# Covering a two-sided patch on an ACB domain

The surface in question is a helical patch on an ACB domain-containing protein from Ditrysia, the group that holds most moths and butterflies. Greasy side chains run through its middle, charged ones sit around its edge, and a short loop borders one side. The binder is a 91-residue minibinder that lays two helices over this patch. Nobody has measured any of what follows: the structures and the verdicts on binding are all computed.

Target sequence: MSDAEFQKVAEAVRNWKTRPSDNENLAMYSLYKQATIGDVNISAPGLTDVVASAKFKAWSDRKGISKDDAKKQYIDLAAQLSPKYA

Starting design: MSIDEVAEKLEKKLERLLPAMVILAQLMIKENPKLNSEDGYKELFNMIVDAHVEQYAKKYGHDKYELRRKMSGFISRKEKEFVRRMKKAMA

Here is the predicted structure of the unmutated complex.
Amino acid sequence: MSDAEFQKVAEAVRNWKTRPSDNENLAMYSLYKQATIGDVNISAPGLTDVVASAKFKAWSDRKGISKDDAKKQYIDLAAQLSPKYA
Amino acid sequence: MSIDEVAEKLEKKLERLLPAMVILAQLMIKENPKLNSEDGYKELFNMIVDAHVEQYAKKYGHDKYELRRKMSGFISRKEKEFVRRMKKAMA
């Protein structure tokens, strides 16, 4: 998968006119982290940081997906959501 | 900060966090499907609430059991709301 295409799509998502739902944002976030870093590399946050805990679990759920596959999935999800939010 | 002021502060925070708590609970149930029940939803809600009560009680110098008691009406109402949202989310 072309990293240039992934980076172009990621930039477009950052400039979307309206904000996706929390679940959609979390799906995009987790794929972005998997695409750029790979498998989760941080410790689980405590329950007193609910947002960080949700982000951690969503990213952790992507474990095992290659960076290239995560880039493809990110691009596909962005294309699916773009008509609603771009 | 008085215990009443701490309770009000924490209630405002938990009210704001309620949607995120639903998302977190869905992910926790994915890891432990036995929690996919009304009793499981209550357990998850109270785990998160109790962690926050303990944090705030320690931060502001109060007894965590007294703080929780001060918030009992709020907690009861939000537990019902949380369960309702979870049933919808898991349907």
């Amino acid at each position: 998968m072309s990293d240039a295409e992934f980076q172009k799509v990621a930039e477009a998502v950052r400039n979307w006119k309206t904000r996706p739902s929390d679940n959609e944002n979390l799906a995009m976030y987790s794929l972005y982290k998997q695409a750029t870093i790979g498998d989760v590399n941080i410790s689980a946050p405590g329950l007193t940081d609910v947002v960080a805990s949700a982000k951690f679990k969503a990213w952790s759920d992507r474990k095992g997906i290659s960076k290239d596959d995560a880039k493809k999935q990110y691009i596909d999800l962005a294309a699916q959501l773009s008509p609603k939010y771009a | 900060m008085s215990i009443d002021e701490v309770a009000e502060k924490l209630e405002k925070k938990l009210e704001r966090l309620l949607p995120a708590m639903v998302i977190l609970a869905q992910l926790m149930i994915k890891e432990n499907p036995k929690l996919n029940s009304e009793d499981g939803y209550k357990e998850l809600f109270n785990m998160i609430v109790d962690a926050h009560v303990e944090q705030y009680a320690k931060k502001y110098g109060h007894d965590k059991y007294e703080l929780r008691r001060k918030m009992s009406g709020f907690i009861s109402r939000k537990e019902k709301e949380f369960v309702r949202r979870m049933k919808k989310a898991m349907a």

Numbering runs along each chain. In the starting model, the binder's helix 1 covers most of the patch. Its L24 and L27 rest on the target's A54 and K57, I23 reaches D22 and N23, and E31 and K30 form salt bridges with K57 and D61. Helix 2 sits over the target's loop, with M47 on L47, and H52 and Q55 on T48.

## The middle of helix 1 and the facing turn of helix 2

Q: What happens when L27Y and M28I alter helix 1 while Q55T alters helix 2?

A: The trio is computed to be strongly unfavorable, so the starting design remains the best so far. L27 had covered A54 and K57, M28 had touched L47 and K57, and Q55 had hydrogen-bonded to T48. The new model settles on no reliable placement, so the replacements' contacts can't be read. Tyrosine's larger, more polar side chain may suit the space at L27 poorly, but the three changes aren't separated.

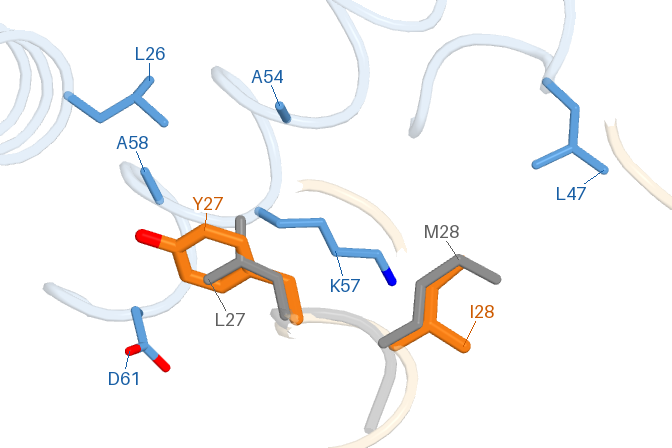
Close-up of L27Y and M28I, old side chains gray, new ones orange, and the target's L26, L47, A54, K57, A58 and D61 blue. Only one of the repeated predictions is pictured each time, with dashes for its possible hydrogen bonds; some don't hold up in repeat predictions, and the text doesn't count them.

Q: How does the patch take L24F, E31L and A51S together?

A: Strongly unfavorable is the computed verdict, and the best design so far is unchanged. L24 had lain across V50, S53, A54 and K57, E31 had paired with K57, and A51 had only grazed the loop. No dependable pose replaces them. One likely cost is E31L, since leucine has no charge to offer the target's lysine.

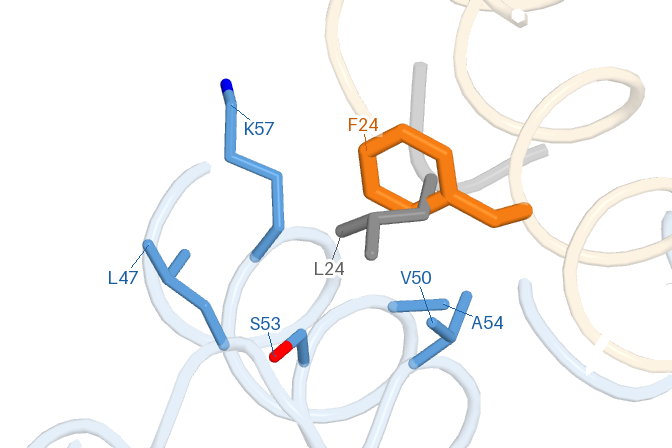
Close-up of L24F, with the target's L47, V50, S53, A54 and K57.

Q: What do L27H, I48W and H52S do to the two helices?

A: This design is computed to be strongly unfavorable and is set aside. L27 loses its defined place on A54 and K57, and H52 its hydrogen bond to the backbone of T48. I48 had made only light contact with L47 and V50. With the pose uncertain, the best guess is that a polar histidine is a poor stand-in for leucine beside A54.

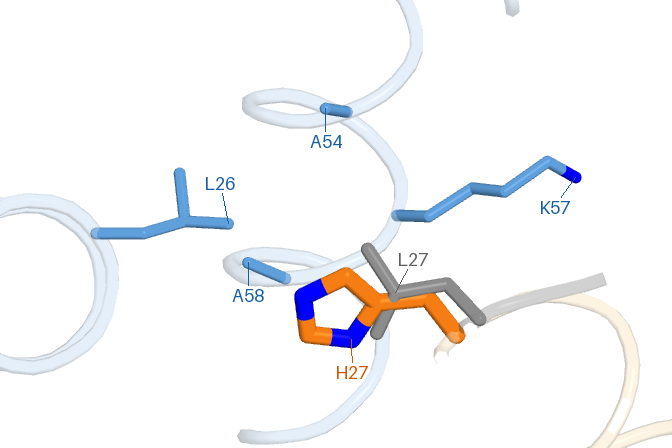
Close-up of L27H, laid onto the earlier design's pose, with the target's L26, A54, K57 and A58.

Q: Can L24V and H52D hold the patch between them?

A: The pair is computed to be strongly unfavorable, so neither change is kept. L24 had touched four target residues and H52 had gripped T48, but the model no longer places either position with confidence. Valine is smaller than leucine and may cover less of the patch. How much H52D adds to the loss is unknown.

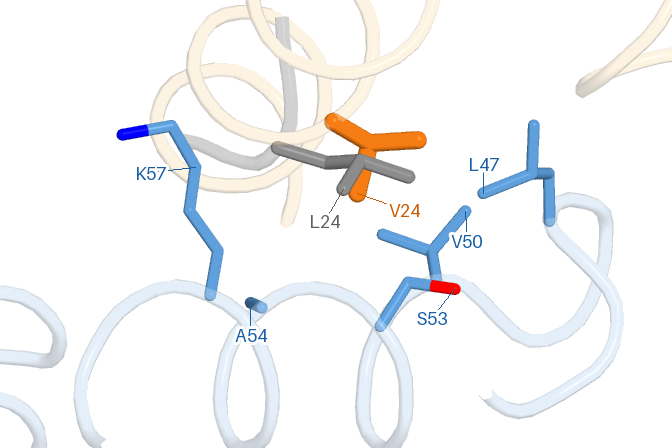
Close-up of L24V, with the target's L47, V50, S53, A54 and K57.

Q: What if E31D shortens one acid and A51D adds another?

A: Again the result is computed to be strongly unfavorable, and the best design so far stands. E31 had formed a salt bridge with K57, while A51 sat lightly against L47 and T48. Neither aspartate has a trustworthy position. A51D puts a charge near the greasy L47, which is a plausible problem, though E31D could share the blame.

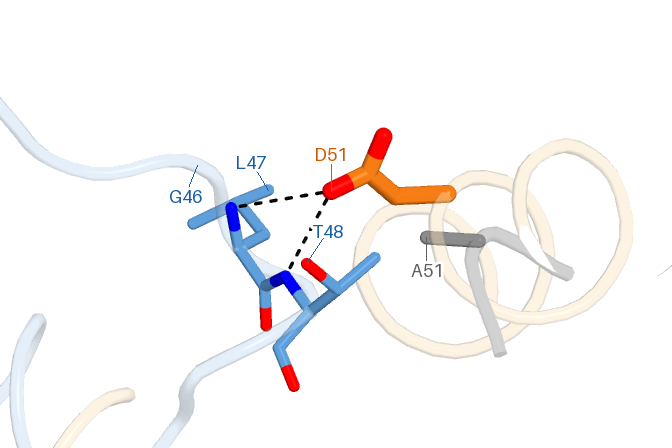
Close-up of A51D, with the target's G46, L47 and T48.

## The loop at T48 and the patch from N23 to K57

Q: How does helix 2 fare with M47E, H52F and Q55K?

A: The three together are computed to be favorable, and they carry forward as the new best design. F52 gives up the hydrogen bond to T48's backbone but touches both T48 and V50. K55 keeps its hydrogen bond to T48, and E47 still lies against L47. An aromatic, greasy F52 probably suits V50 better than histidine did, but no single change can claim the gain.

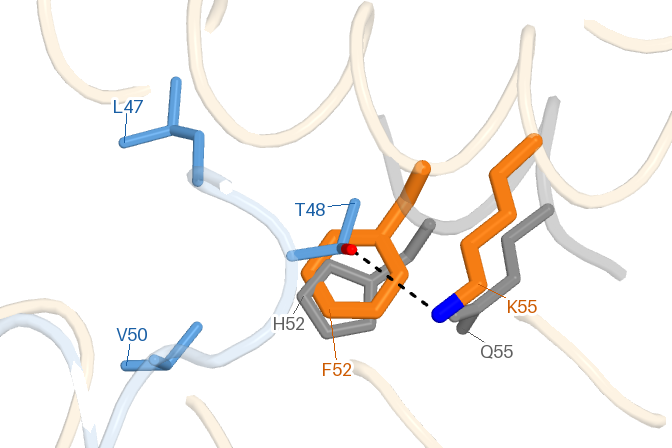
Close-up of H52F and Q55K, with the target's L47, T48 and V50.

Q: What follows from reshaping two helix 1 residues with I23V and L27I?

A: Both changes are dropped, because together they are computed to be strongly unfavorable. I23 had rested on D22, and L27 on A54 and K57. The replacements are just as greasy, yet the model finds no convincing pose. That suggests size and shape matter here as well as greasiness.

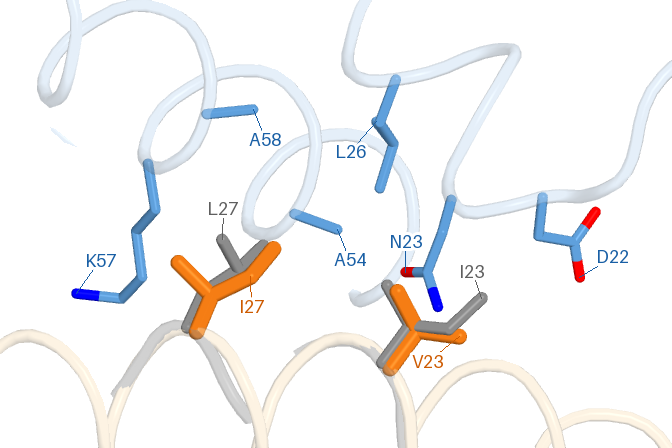
Close-up of L27I and I23V, with the target's D22, N23, L26, A54, K57 and A58.

## The start of helix 1 and the binder's outer faces

Q: What do A20W, near the start of helix 1, and L35F, in a loop, bring?

A: They are computed to be favorable, and both join the best design so far. A20 had only brushed V50 and V51. W20 covers D22, L26, V51 and A54, and it hydrogen-bonds to D22. Tryptophan's large aromatic side chain, with one polar group, plausibly fits this mix of greasy and acidic neighbors. Position 35 touches no target residue before or after, so any part it plays is unexplained.

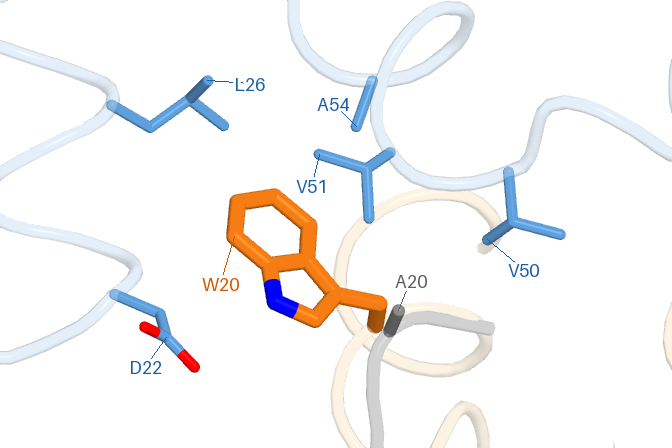
Close-up of A20W, with the target's D22, L26, V50, V51 and A54.

Q: Does M21I matter when S37T and E66D come with it?

A: The computed result is neutral, so the best design so far is kept as it was. I21 covers V50 just as M21 did, one greasy side chain for another. Positions 37 and 66 stay clear of the target. M28 regains a contact with L47, with no visible benefit.

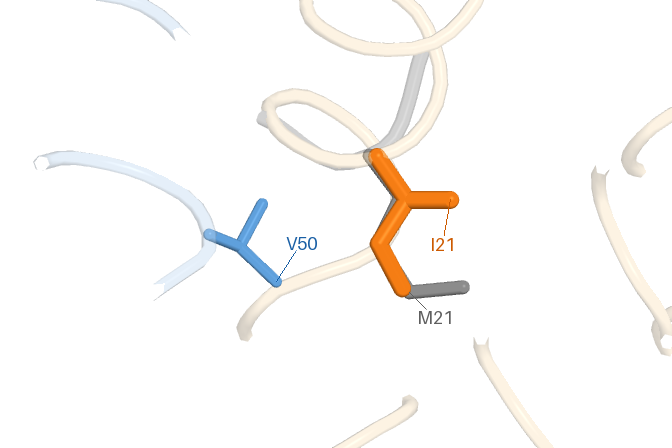
Close-up of M21I, with the target's V50.

Q: And D4E, H62Y and A91Q, spread across the binder?

A: This set is computed to be neutral too, and it is not carried forward. None of the three positions touches the target, in either version. That fits the flat result.

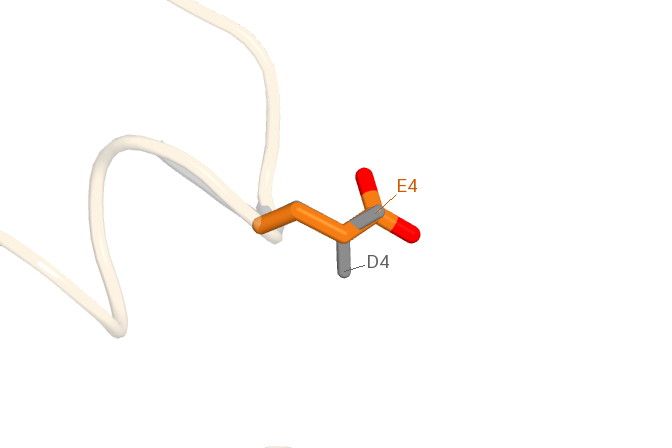
Close-up of D4E, where no target residue is close enough to be drawn.

Q: How does the design respond to W20H, M21I and A51T?

A: It is computed to be strongly unfavorable, and W20, M21 and A51 stay. W20 had spanned D22, L26, V51 and A54, and A51 had rested on L47, but the new pose is too uncertain to read. M21I was part of a neutral set earlier, so suspicion falls on W20H, A51T or both. Histidine is smaller than tryptophan and probably covers less.

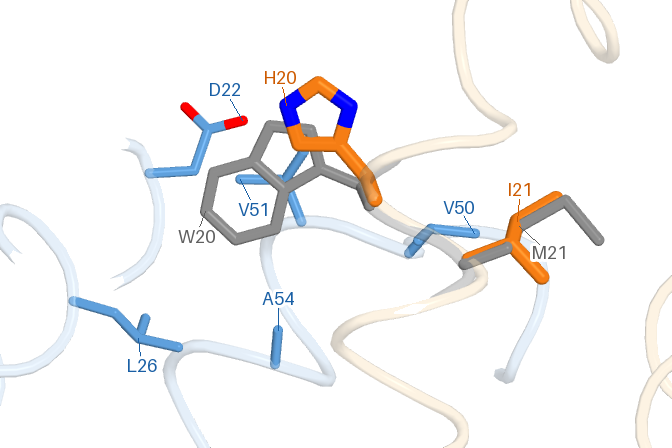
Close-up of W20H and M21I, with the target's D22, L26, V50, V51 and A54.

## The central stripe of helix 1, from I23 to E31

Q: What becomes of the interface with L24A and A51V?

A: The pair is computed to be strongly unfavorable, so the best design so far holds. This time the pose is readable. A24 touches only V50, where L24 also reached S53, A54 and K57. Nearby, L27 loses A54 and M28 loses K57, while V51 moves from L47 to T48. Alanine is probably too small to fill leucine's place.

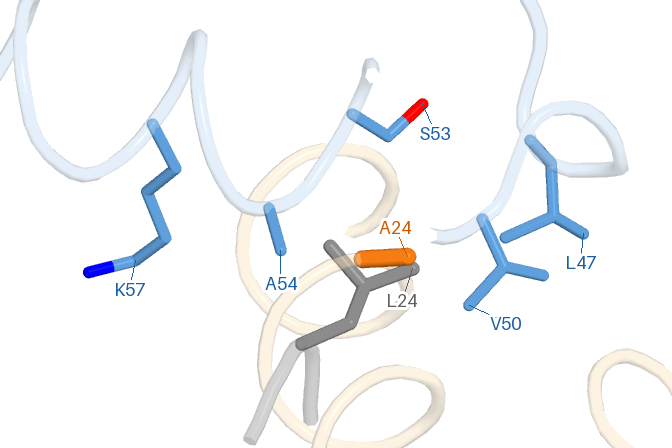
Close-up of L24A, with the target's L47, V50, S53, A54 and K57.

Q: What do I23L, E31H and E47R do together?

A: They are computed to be unfavorable, though less severely than many sets, and none is kept. L23 holds D22 and N23 and adds L26. H31 gives up the salt bridge with K57 for a hydrogen bond to D61, and R47 only skims L47. Losing the negative charge opposite K57 is the likeliest cost.

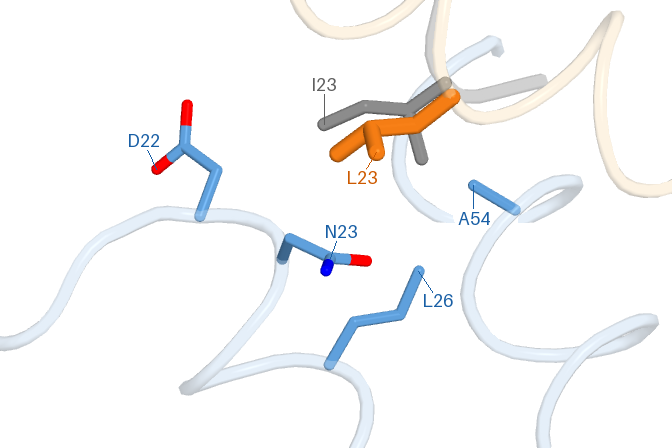
Close-up of I23L, with the target's D22, N23, L26 and A54.

Q: Do Q26V and E81K register at the interface?

A: Hardly: the result is computed to be neutral, and the best design so far stays. Neither position meets the target before or after. K30 loses some contact with D61, without a clear effect on the verdict.

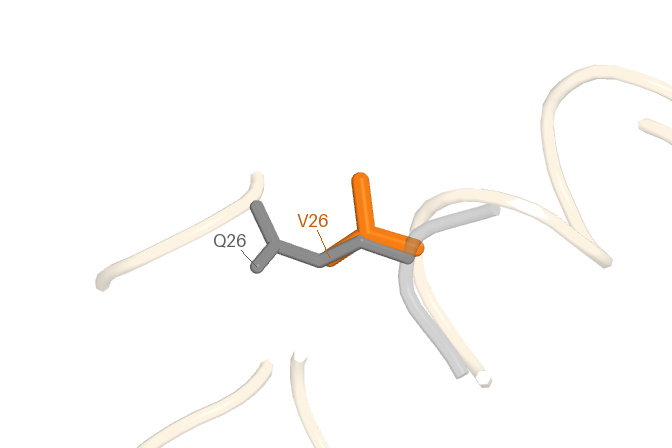
Close-up of Q26V, where no target residue is close enough to be drawn.

Q: What if helix 1 takes L24P while helix 2 takes A51Y?

A: That design is computed to be strongly unfavorable and goes no further. The whole pose shifts. P24 touches L47, V50 and S53 but not A54 or K57, Y51 turns to T48, and W20 loses its hydrogen bond to D22. Proline tends to disrupt helices, which may explain part of the shift, and the bulk of Y51 may add to it.

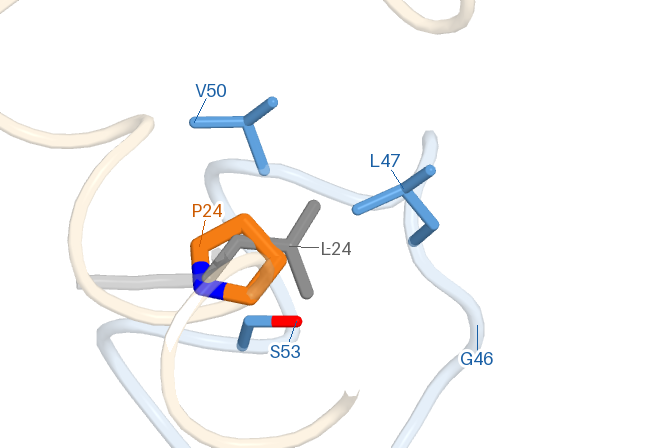
Close-up of L24P, the old binder laid onto the new pose, with the target's G46, L47, V50 and S53.

Q: How do I23V, L27V and E31Y act as a group?

A: Their combination is computed to be strongly unfavorable, and all three original residues remain. V23 touches only L26, not D22 and N23, and V27 keeps K57 but loses A54. Y31 contacts K57 and D61, with hydrogen bonds to their backbones, but has no charge for K57. The smaller valines probably leave the patch less well covered.

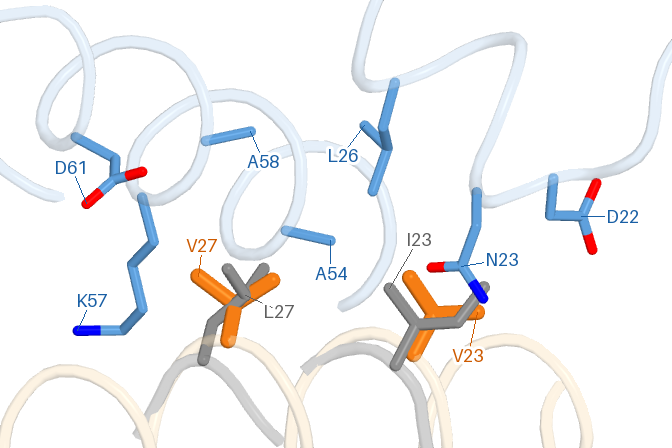
Close-up of L27V and I23V, with the target's D22, N23, L26, A54, K57, A58 and D61.

Q: What is the effect of L17F with E31Q?

A: It is computed to be unfavorable, and the best design so far is unchanged. F17 gains a firmer contact with V51, where L17 had only light ones with V50 and V51. Q31 still hydrogen-bonds to K57, but the salt bridge is gone. Glutamine is close to glutamate in size, so the missing charge is a reasonable suspect, though L17F isn't ruled out.

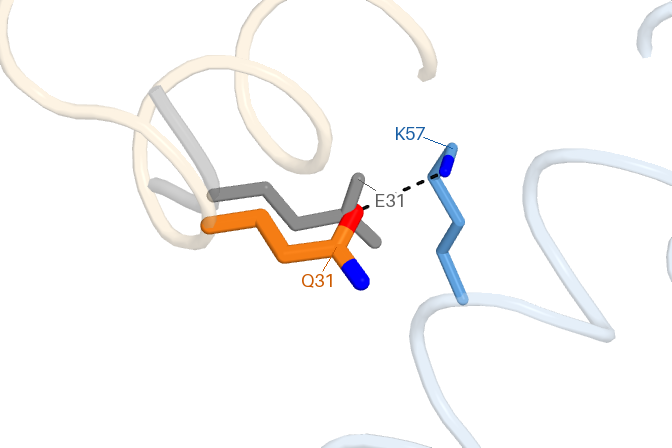
Close-up of E31Q, with the target's K57.

## The complete interface

The best design overall is the one that carries M47E, H52F, Q55K, A20W and L35F. It is computed to be strongly favorable compared with the start.

Final design: MSIDEVAEKLEKKLERLLPWMVILAQLMIKENPKFNSEDGYKELFNEIVDAFVEKYAKKYGHDKYELRRKMSGFISRKEKEFVRRMKKAMA

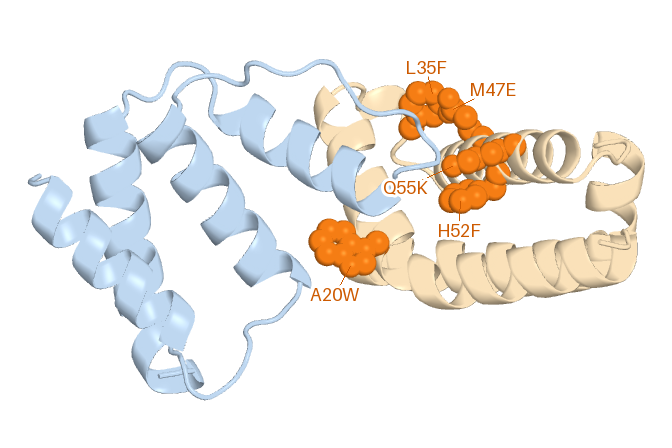
The whole final complex, target pale blue and binder pale orange, with the side chains that differ from the start as orange spheres.

## What this target wants from a binder

The predictions favor a greasy stripe along helix 1. Leucine at 24 and 27 covers V50, S53, A54 and K57, and every set that replaced either one was strongly unfavorable, whether the newcomer was smaller, larger or polar. Isoleucine at 23 also looks worth keeping, although its replacements always had company. At position 21, methionine and isoleucine appear interchangeable.

At position 20, a large aromatic side chain that can also hydrogen-bond to D22 is favored, as in W20. Glutamate at 31 seems to matter for its charge and its length: no set that changed it improved the design, including the one with the shorter aspartate.

On helix 2, phenylalanine at 52 is favored over T48 and V50, while serine and aspartate there came with strong losses. Lysine at 55 and glutamate at 47 belong to the same favorable set, so their own shares are unknown. Alanine at 51 is best left small and uncharged. Serine, aspartate, threonine, valine and tyrosine all appeared in strongly unfavorable sets, though never alone.

The predictions advise against trimming or adding polarity along the leucine stripe, and against removing the negative charge opposite K57. Changes far from the target mostly made no difference.